# Minibinder design against a Glutamicibacter helicase-associated domain

The target is a helicase-associated domain-containing protein from Glutamicibacter, and the sequence used may represent a single domain of it. The binding site combines a helical stretch with nearby loops. The binder has 63 residues in three helices.

Target sequence: MTGWHVSRHPEWDMMYAAGLTVREIADRCHQIVATVHLHLQVREKYSPGLRATHEAALARRDPDRPTTSWRRRLDEVLTFHAINQRLPSSQGEVQERSLAQWVASQRTAYQQGKMAAAKIILLDQLPN

Starting binder: SDVSDEEILELIKLAMKEAREVIKESGNKEHMKLFEKVMDDIKGMPDLEDIIDVAFDFLDIIQ

In silico complex, binder last:
Amino acid sequence: MTGWHVSRHPEWDMMYAAGLTVREIADRCHQIVATVHLHLQVREKYSPGLRATHEAALARRDPDRPTTSWRRRLDEVLTFHAINQRLPSSQGEVQERSLAQWVASQRTAYQQGKMAAAKIILLDQLPN
Amino acid sequence: SDVSDEEILELIKLAMKEAREVIKESGNKEHMKLFEKVMDDIKGMPDLEDIIDVAFDFLDIIQ
């Protein structure tokens, strides 16, 4: 047995369990990202619960991470744009107005400096 | 338990590919020879556990 139940890098496991991403661990430890990723995937395979621990810690650490509901709204707007070749209008039917209101609220949050960087990056997919 | 053997094999391929680029950048000829030997050895291995061990041993050497 190659030490699958004994970690080659317990410090990486601790960082991961504390909610650091693979890229953050690789950067801190001066390692190739793919090496850290491979290590942690092997650890998840042979250490049940490690992924759940990581995901819970990451959620506590980064509360501004876009939610599934937020991403769904963005997807609805992108779909509307792909079909209609325009952004939703406040002059449309109820569903279109709801999307238009959502877009306006994102613009307001951005203008107020209240928008997380991850949301700004994702919203870059929308036309001006 | 959700990670499949095929997923691990793909990650090994990615890690070895990135390691090769690091070795090329450093110009370390001894590490490049070891890389080529490890890739050849892995092709002949039937057991994933042995492949993982050889890959990790190599990746630890070049870091």
């Amino acid at each position: 047995m190659t030490g699958w139940h004994v970690s080659r890098h317990p410090e990486w496991d601790m960082m991961y369990a504390a909610g650091l991403t693979v890229r953050e661990i690789a950067d801190r430890c001066h390692q190739i990202v793919a090496t850290v990723h491979l290590h942690l995937q092997v650890r998840e395979k042979y250490s049940p619960g490690l992924r759940a621990t990581h995901e819970a810690a990451l959620a506590r650490r980064d509360p501004d991470r876009p939610t599934t509901s937020w991403r769904r709204r963005l997807d609805e707007v992108l779909t509307f744009h792909a079909i209609n070749q325009r952004l939703p209008s406040s002059q449309g039917e109820v569903q279109e107005r709801s999307l238009a209101q959502w877009v306006a609220s994102q613009r307001t949050a951005y203008q107020q400096g209240k928008m997380a960087a991850a949301k700004i990056i994702l919203l870059d997919q929308l036309p001006n | 338990s959700d990670v499949s053997d095929e997923e691990i094999l793909e990650l090994i391929k990615l890690a070895m590919k990135e390691a090769r680029e690091v070795i090329k950048e450093s110009g370390n000829k001894e590490h490049m020879k070891l890389f080529e030997k490890v890739m050849d050895d892995i092709k002949g291995m039937p057991d994933l556990e042995d492949i993982i061990d050889v890959a990790f041993d190599f990746l630890d050497i070049i870091q």

All structures and binding effects described here are computational predictions, not measurements.

At the start, binder helix 1 runs along the target's Ile32, Ala34, His37, Leu38, Gln41, Val42 and Lys45. Helix 3 meets the target's Trp4, Arg8 and His9 and also reaches its helical stretch. Each step changes the working design, the best so far, and is compared with it.

## Helix 2 and the middle of helix 1

Step 1 makes F35H, and predicted binding stays about the same. Position 35 lies in binder helix 2, and neither phenylalanine nor histidine makes a lasting contact with the target there, which probably explains why a more polar ring is tolerated. The working design keeps Phe35.

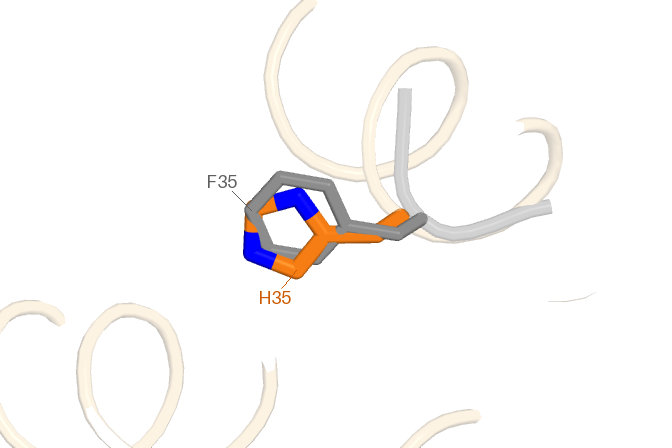
F35H, with no target residue near enough to draw; close-ups show the old side chain in gray, the new one in orange and target residues in blue. Here and below, any dashes link polar atoms that lie close in one sampled model; the description keeps to bonds found in a majority of the models.

In step 2, A19L sharply lowers predicted binding. The binder's Ala19, in helix 1, only grazes the target's Ile32, and the leucine variant yields no reliable model of the complex. A plausible inference is that the larger side chain has no room, either against the target or among the binder's own helices. Ala19 stays.

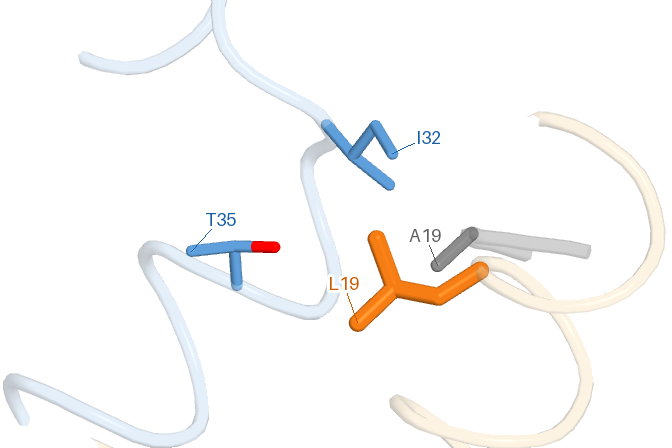
A19L beside the target's Ile32 and Thr35.

The A15V variant of step 3 is predicted to bind less strongly. The binder's Ala15 rests on the target's Ala34, and valine reaches Leu38 as well. Elsewhere, binder Asp53 gains target Met1, but binder Glu18 loses target Ala34, binder Leu59 loses target Thr35, and binder Asp60 loses its hydrogen bond to target His9. The branched side chain may wedge the surfaces apart, so that a local gain costs contacts on both helices. The change is dropped.

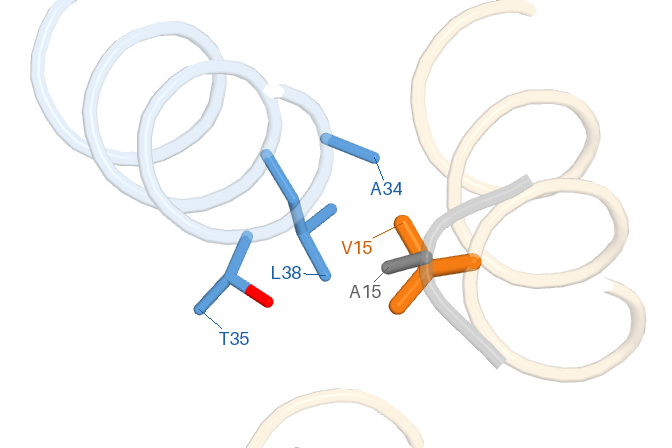
A15V with the target's Ala34, Thr35 and Leu38.

## Helix 3 and the start of helix 1

Step 4 introduces V54T, which leaves predicted affinity essentially unchanged. Threonine resembles valine in shape but adds a hydroxyl, and neither engages the target steadily from this helix 3 position. New contacts from binder Ile8 to target Lys45 and from binder Glu18 to the backbone of target Ala34 bring no evident benefit. Val54 is retained.

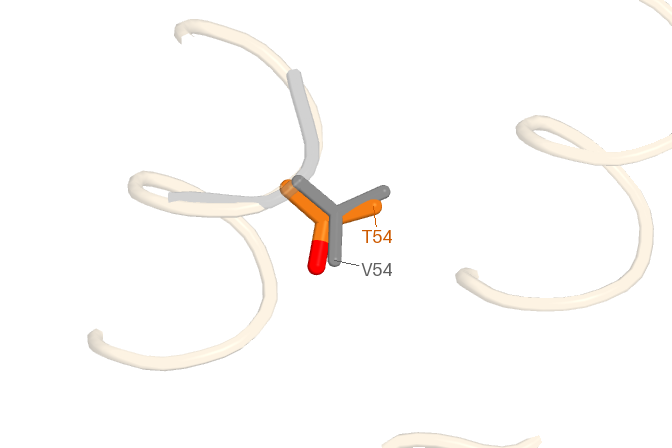
V54T, with no target residue close enough to be shown.

In step 5, D5L lowers predicted binding. The binder's Asp5, at the start of helix 1, forms a salt bridge with the target's Lys45, whereas leucine finds no stable partner. The backbone hydrogen bond from binder Val3 to that lysine also disappears, as does the packing of binder Ile8 on target Gln41. The charge pair appears to hold this end of the binder in place, and Asp5 stays.

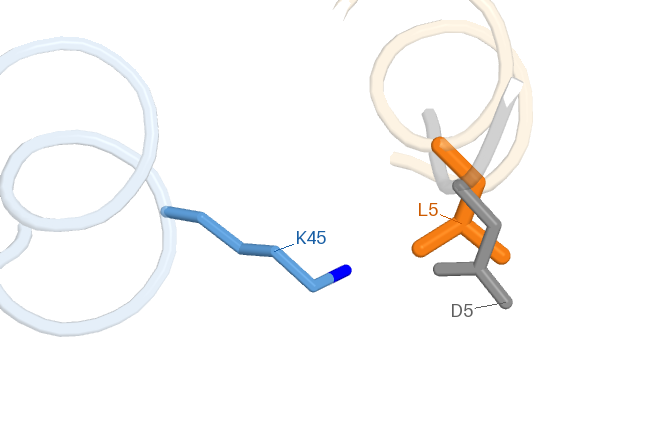
D5L next to the target's Lys45.

The step 6 variant, carrying I12L and E49A, is predicted to bind about as strongly as the working design. In binder helix 1, leucine at position 12 covers the target's Leu38 just as isoleucine does. In helix 3, Glu49 lies against the target's Trp4, while alanine touches Met1 instead. Binder Ile8 trades target Gln41 for Lys45. The pair seems to exchange comparable contacts, although the separate effects are unknown. Neither change is kept.

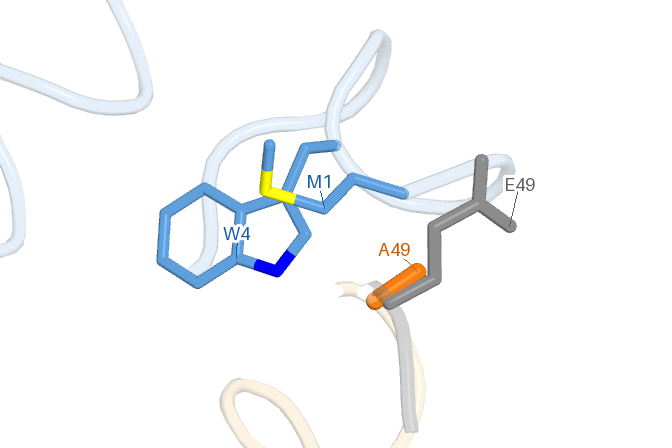
E49A with the target's Met1 and Trp4.

## Position 56 and the C-terminus

Step 7 makes F56N, with little effect on predicted affinity. The binder's Phe56, in helix 3, spans the target's Arg8, Leu38, His39 and Val42, and the small, polar asparagine retains only Arg8. New contacts may compensate: binder Val3 packs against target Lys45, and binder Glu49 hydrogen bonds to target Trp4. Phe56 remains, though its ring appears less essential than its reach suggests.

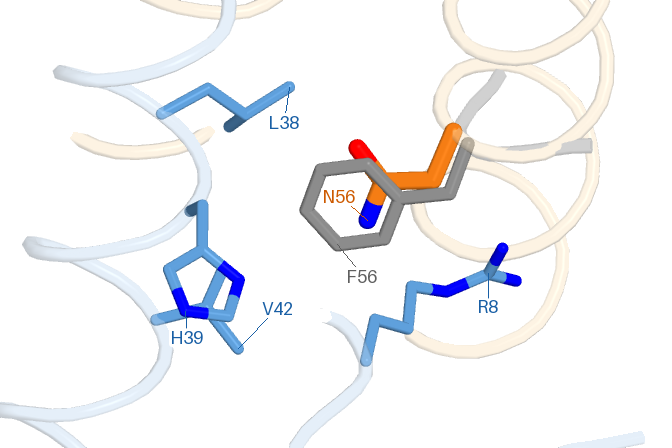
F56N among the target's Arg8, Leu38, His39 and Val42.

In step 8, F56H and Q63N together lower predicted binding. Histidine keeps the phenylalanine's contacts with target Arg8, Leu38 and Val42 but loses His39. At the binder's C-terminus, Gln63 lies against the target's Gln31 and Ile32, while the shorter asparagine leaves Ile32 and adds a hydrogen bond to Gln31. Binder Glu18 also bonds to the backbone of target Ala34. Burying a polar ring beside hydrophobic residues could be costly, but this step cannot separate the two changes. Both are dropped.

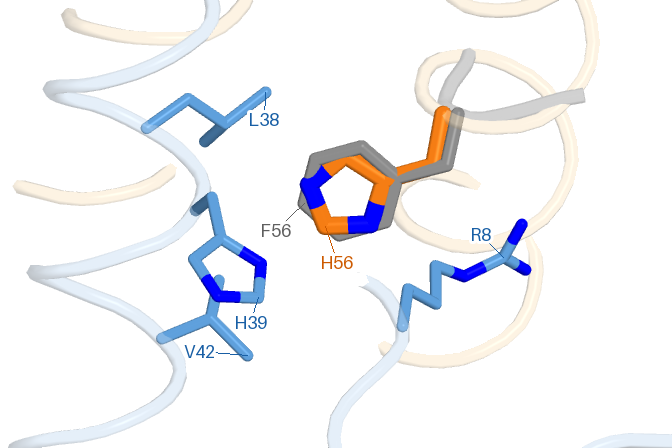
F56H with the target's Arg8, Leu38, His39 and Val42.

## Facing the target's Ile32 and Trp4

The E18A variant of step 9 is predicted to bind more strongly. The binder's Glu18, in helix 1, lies against the target's Ile32 and Ala34, which alanine scarcely reaches. No new contact explains the gain. Removing a charge from a nonpolar patch, or alanine's preference for helices, may contribute in this setting. E18A enters the working design.

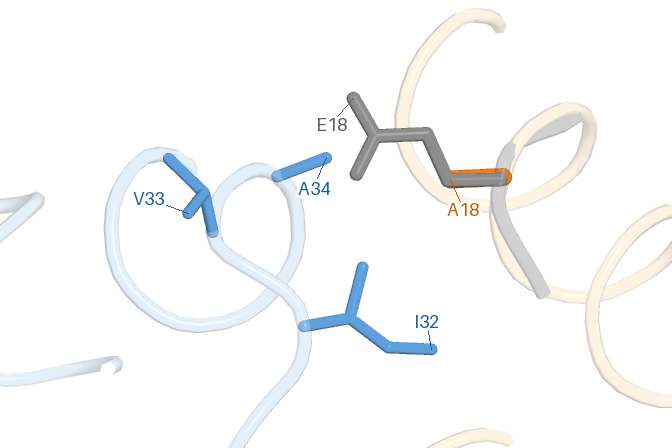
E18A near the target's Ile32, Val33 and Ala34.

Step 10 introduces I52G, and predicted affinity rises. The binder's Ile52, in helix 3, packs against the target's Trp4 and Val42, while glycine only brushes Trp4. Binder Ile8 now reaches target Trp4 and Lys45 and leaves Gln41. Binder Asp53 loses its salt bridge to target Arg8, and binder Phe56 loses target His39. Glycine usually destabilizes a helix, but here the vacated space may let the tryptophan settle against helix 1. I52G is carried forward.

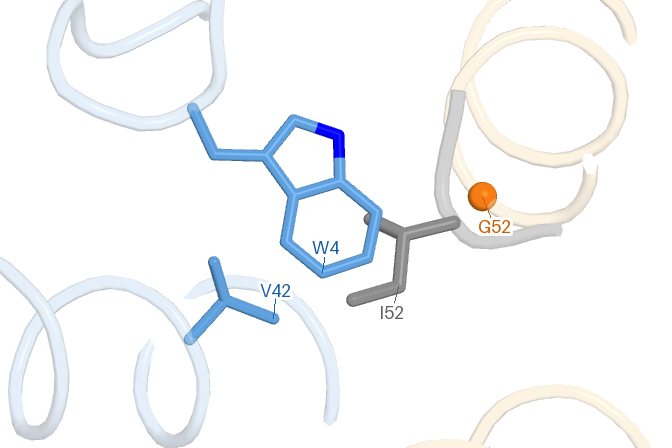
I52G with the target's Trp4 and Val42.

## The C-terminus and the Gln31 loop

In step 11, Q63W greatly lowers predicted binding. The binder's Gln63 lies against the target's Gln31 and Ile32, but with tryptophan no dependable binding arrangement emerges. The bulky indole may not fit beside this loop, although there are no reliable contacts to confirm that. Gln63 stays.

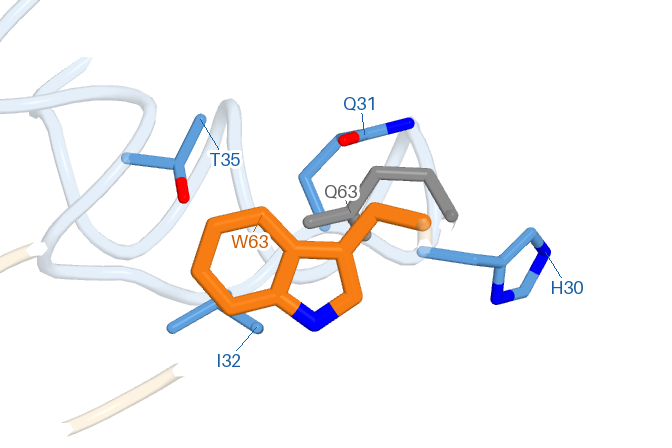
Q63W laid onto the earlier design's pose, with the target's His30, Gln31, Ile32 and Thr35.

The Q63N variant of step 12 is predicted to bind about as strongly as the working design. Asparagine exchanges glutamine's packing on target Gln31 and Ile32 for a hydrogen bond to Gln31, apparently an even trade. This points to His56, or the combination, as the problem in step 8, although the binder has changed since then. Q63N is not adopted.

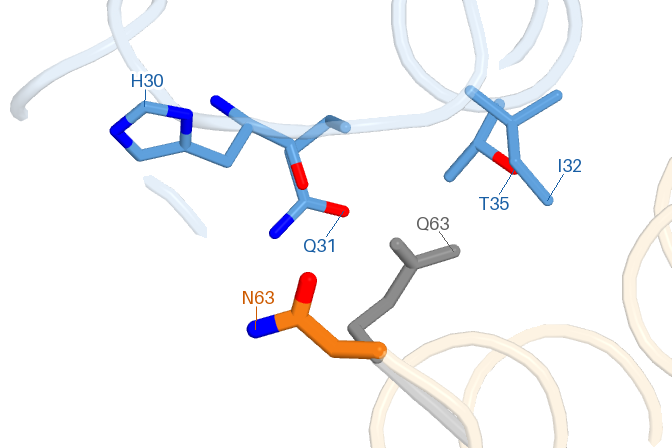
Q63N with the target's His30, Gln31, Ile32 and Thr35.

## The flanks of helices 1 and 3

Step 13 combines E7K and L14I in helix 1, and predicted affinity rises. The binder's Glu7 has no persistent target contact, and lysine only just reaches the target's Gln41. Leucine and isoleucine at position 14 both skim the target's Ala34. Farther away, binder Val3 gains packing on target Lys45, and binder Asp53 gains a backbone hydrogen bond with target Arg8. The benefit may come from a small shift in how the binder sits, and neither change can be credited alone. Both join the working design.

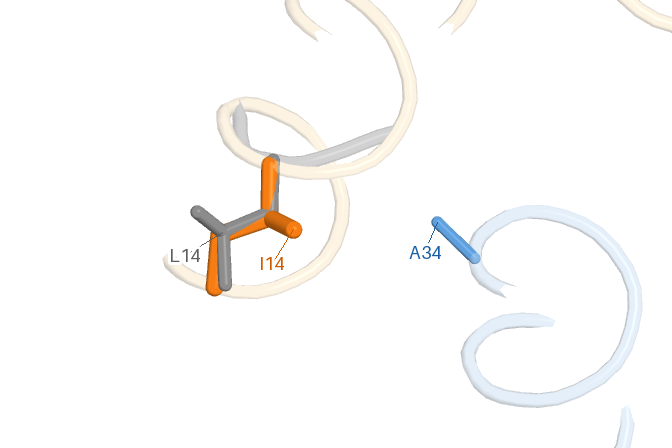
L14I beside the target's Ala34.

In step 14, V54E keeps predicted binding steady. Like valine and threonine, glutamate makes no sustained target contact from this helix 3 position. That probably explains why nonpolar, polar and charged side chains fare alike. Val54 stays.

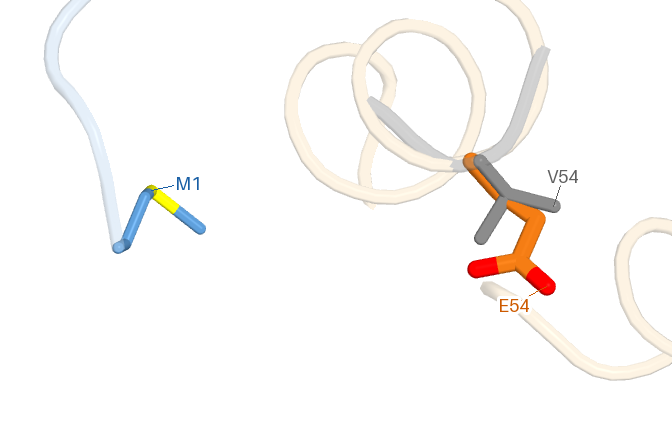
V54E with the target's Met1.

## Positions 19 and 63 beside Gln31 and Ile32

The A19L variant of step 15, now made on the updated binder, is predicted to bind far less strongly. Binder Ala19 still makes only glancing contact with the target's Ile32, and leucine again leaves the complex without a credible model. The repeat supports the inference that space here is tight. Ala19 is retained.

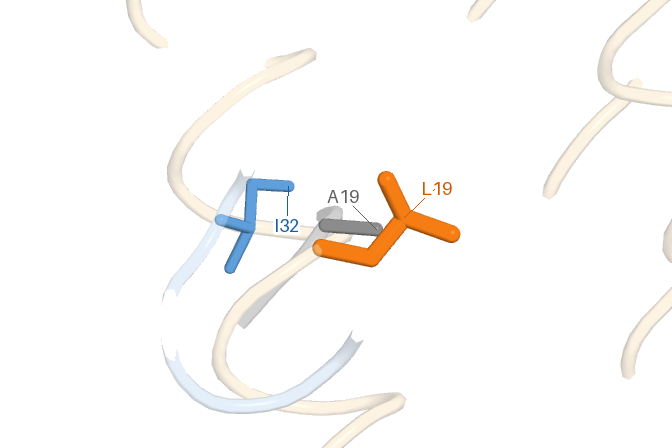
A19L superimposed on the earlier design's pose, with the target's Ile32.

Step 16 applies Q63N again, and predicted affinity is about unchanged. The binder's Gln63 now touches the target's His30, Gln31 and Ile32 only lightly, whereas asparagine packs against Gln31 and hydrogen bonds to it. A bond at an exposed chain end competes with water, which may be why it adds little. Gln63 remains.

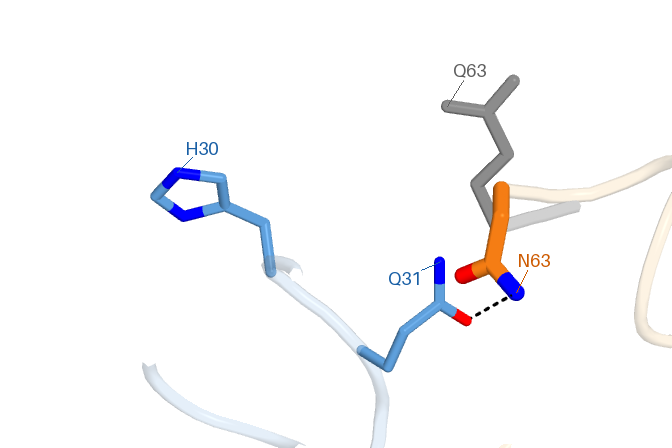
Q63N with the target's His30 and Gln31.

## The Arg8 and Ala34 patches

In step 17, D53E and D60Y together sharply lower predicted binding. In the working design, binder Asp53 again forms a salt bridge with target Arg8, alongside their backbone hydrogen bond. It also hydrogen bonds to the target's Trp4 and packs against Met1. The longer glutamate retains only a faint contact with Trp4.

Binder Asp60, farther along helix 3, forms a salt bridge with target Arg8 and a hydrogen bond with His9. Tyrosine instead packs against the target's Arg8, His9, Trp12 and Thr35 and hydrogen bonds to His39. Binder Val3, Phe56 and Leu59 also lose packing on target Lys45, Arg8 and Thr35, respectively. The tyrosine's broad contact apparently cannot make up for the disrupted polar network, though the loss cannot be assigned to either change. Both aspartates stay.

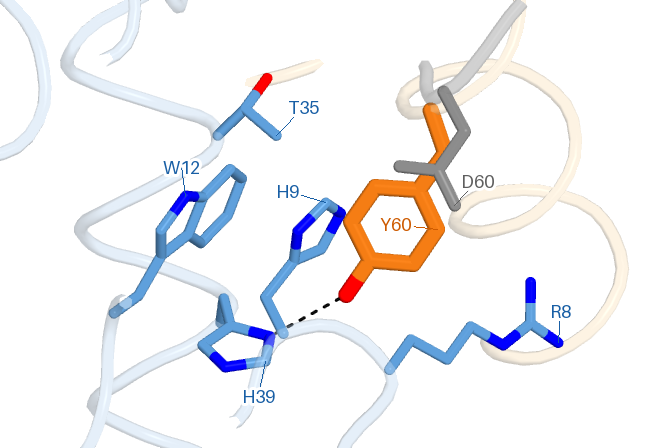
D60Y with the target's Arg8, His9, Trp12, Thr35 and His39.

The A18E variant of step 18 is predicted to bind about as strongly as the working design. Glutamate restores the packing on target Ile32 and Ala34 that alanine barely makes, while binder Asp53 loses its backbone hydrogen bond with target Arg8. The advantage of alanine in step 9 therefore seems to depend on the rest of the binder, and the contacts do not clearly show why. Ala18 is kept.

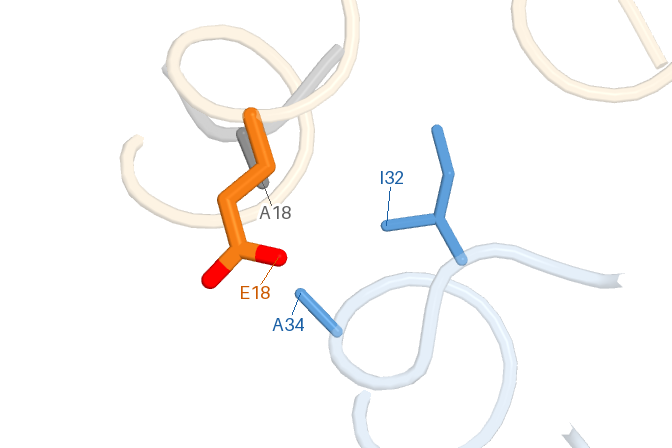
A18E against the target's Ile32 and Ala34.

## The overall interface

The best design carries E7K, L14I, E18A and I52G. Its predicted binding is far better than that of the starting binder, and its interface is modelled with confidence.

Final binder: SDVSDEKILELIKIAMKAAREVIKESGNKEHMKLFEKVMDDIKGMPDLEDIGDVAFDFLDIIQ

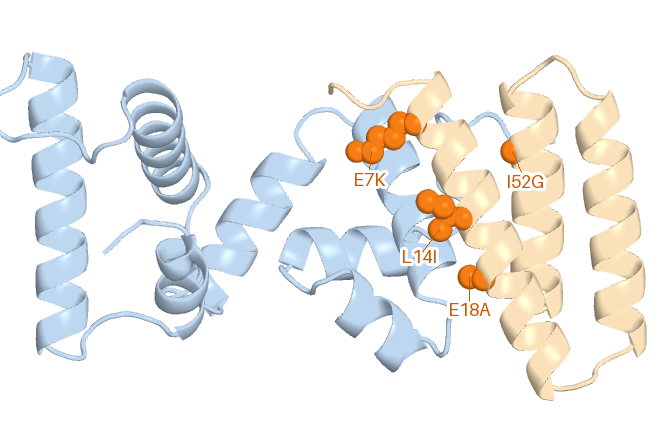
The final complex, with the target in pale blue, the binder in pale orange and side chains that differ from the start as orange spheres.

The predictions favor a hydrophobic face with acidic anchors. Binder Ile8, Leu11, Ile12 and Phe56 cover the target's Trp4, Leu38, Gln41 and Val42, with binder Leu48 and Glu49 also against Trp4. Binder Val22 and Leu59 meet target Ile32 and Thr35. At one end, binder Asp5 pairs with target Lys45, supported by the backbone of binder Val3. Along helix 3, Asp53, Asp57 and Asp60 converge on target Arg8, and also hydrogen bond to the target's Trp4 and His9. Asp57 is never varied, so its role rests on modelled contacts alone.

The models also favor small residues where the fit appears close: alanine at binder positions 15 and 19, and glycine at 52. Alanine at 18 helps only in some settings, and Lys7 and Ile14 are supported only as a pair. Binder positions 35 and 54 accept polar residues, 56 tolerates asparagine, and 63 suits either glutamine or asparagine.

The predictions argue against added bulk at binder positions 15, 19 and 63, against losing the acid at 5, and against the D53E/D60Y and F56H/Q63N pairs. On this target, they favor a close fit and intact charge pairs over side chains that simply touch more residues.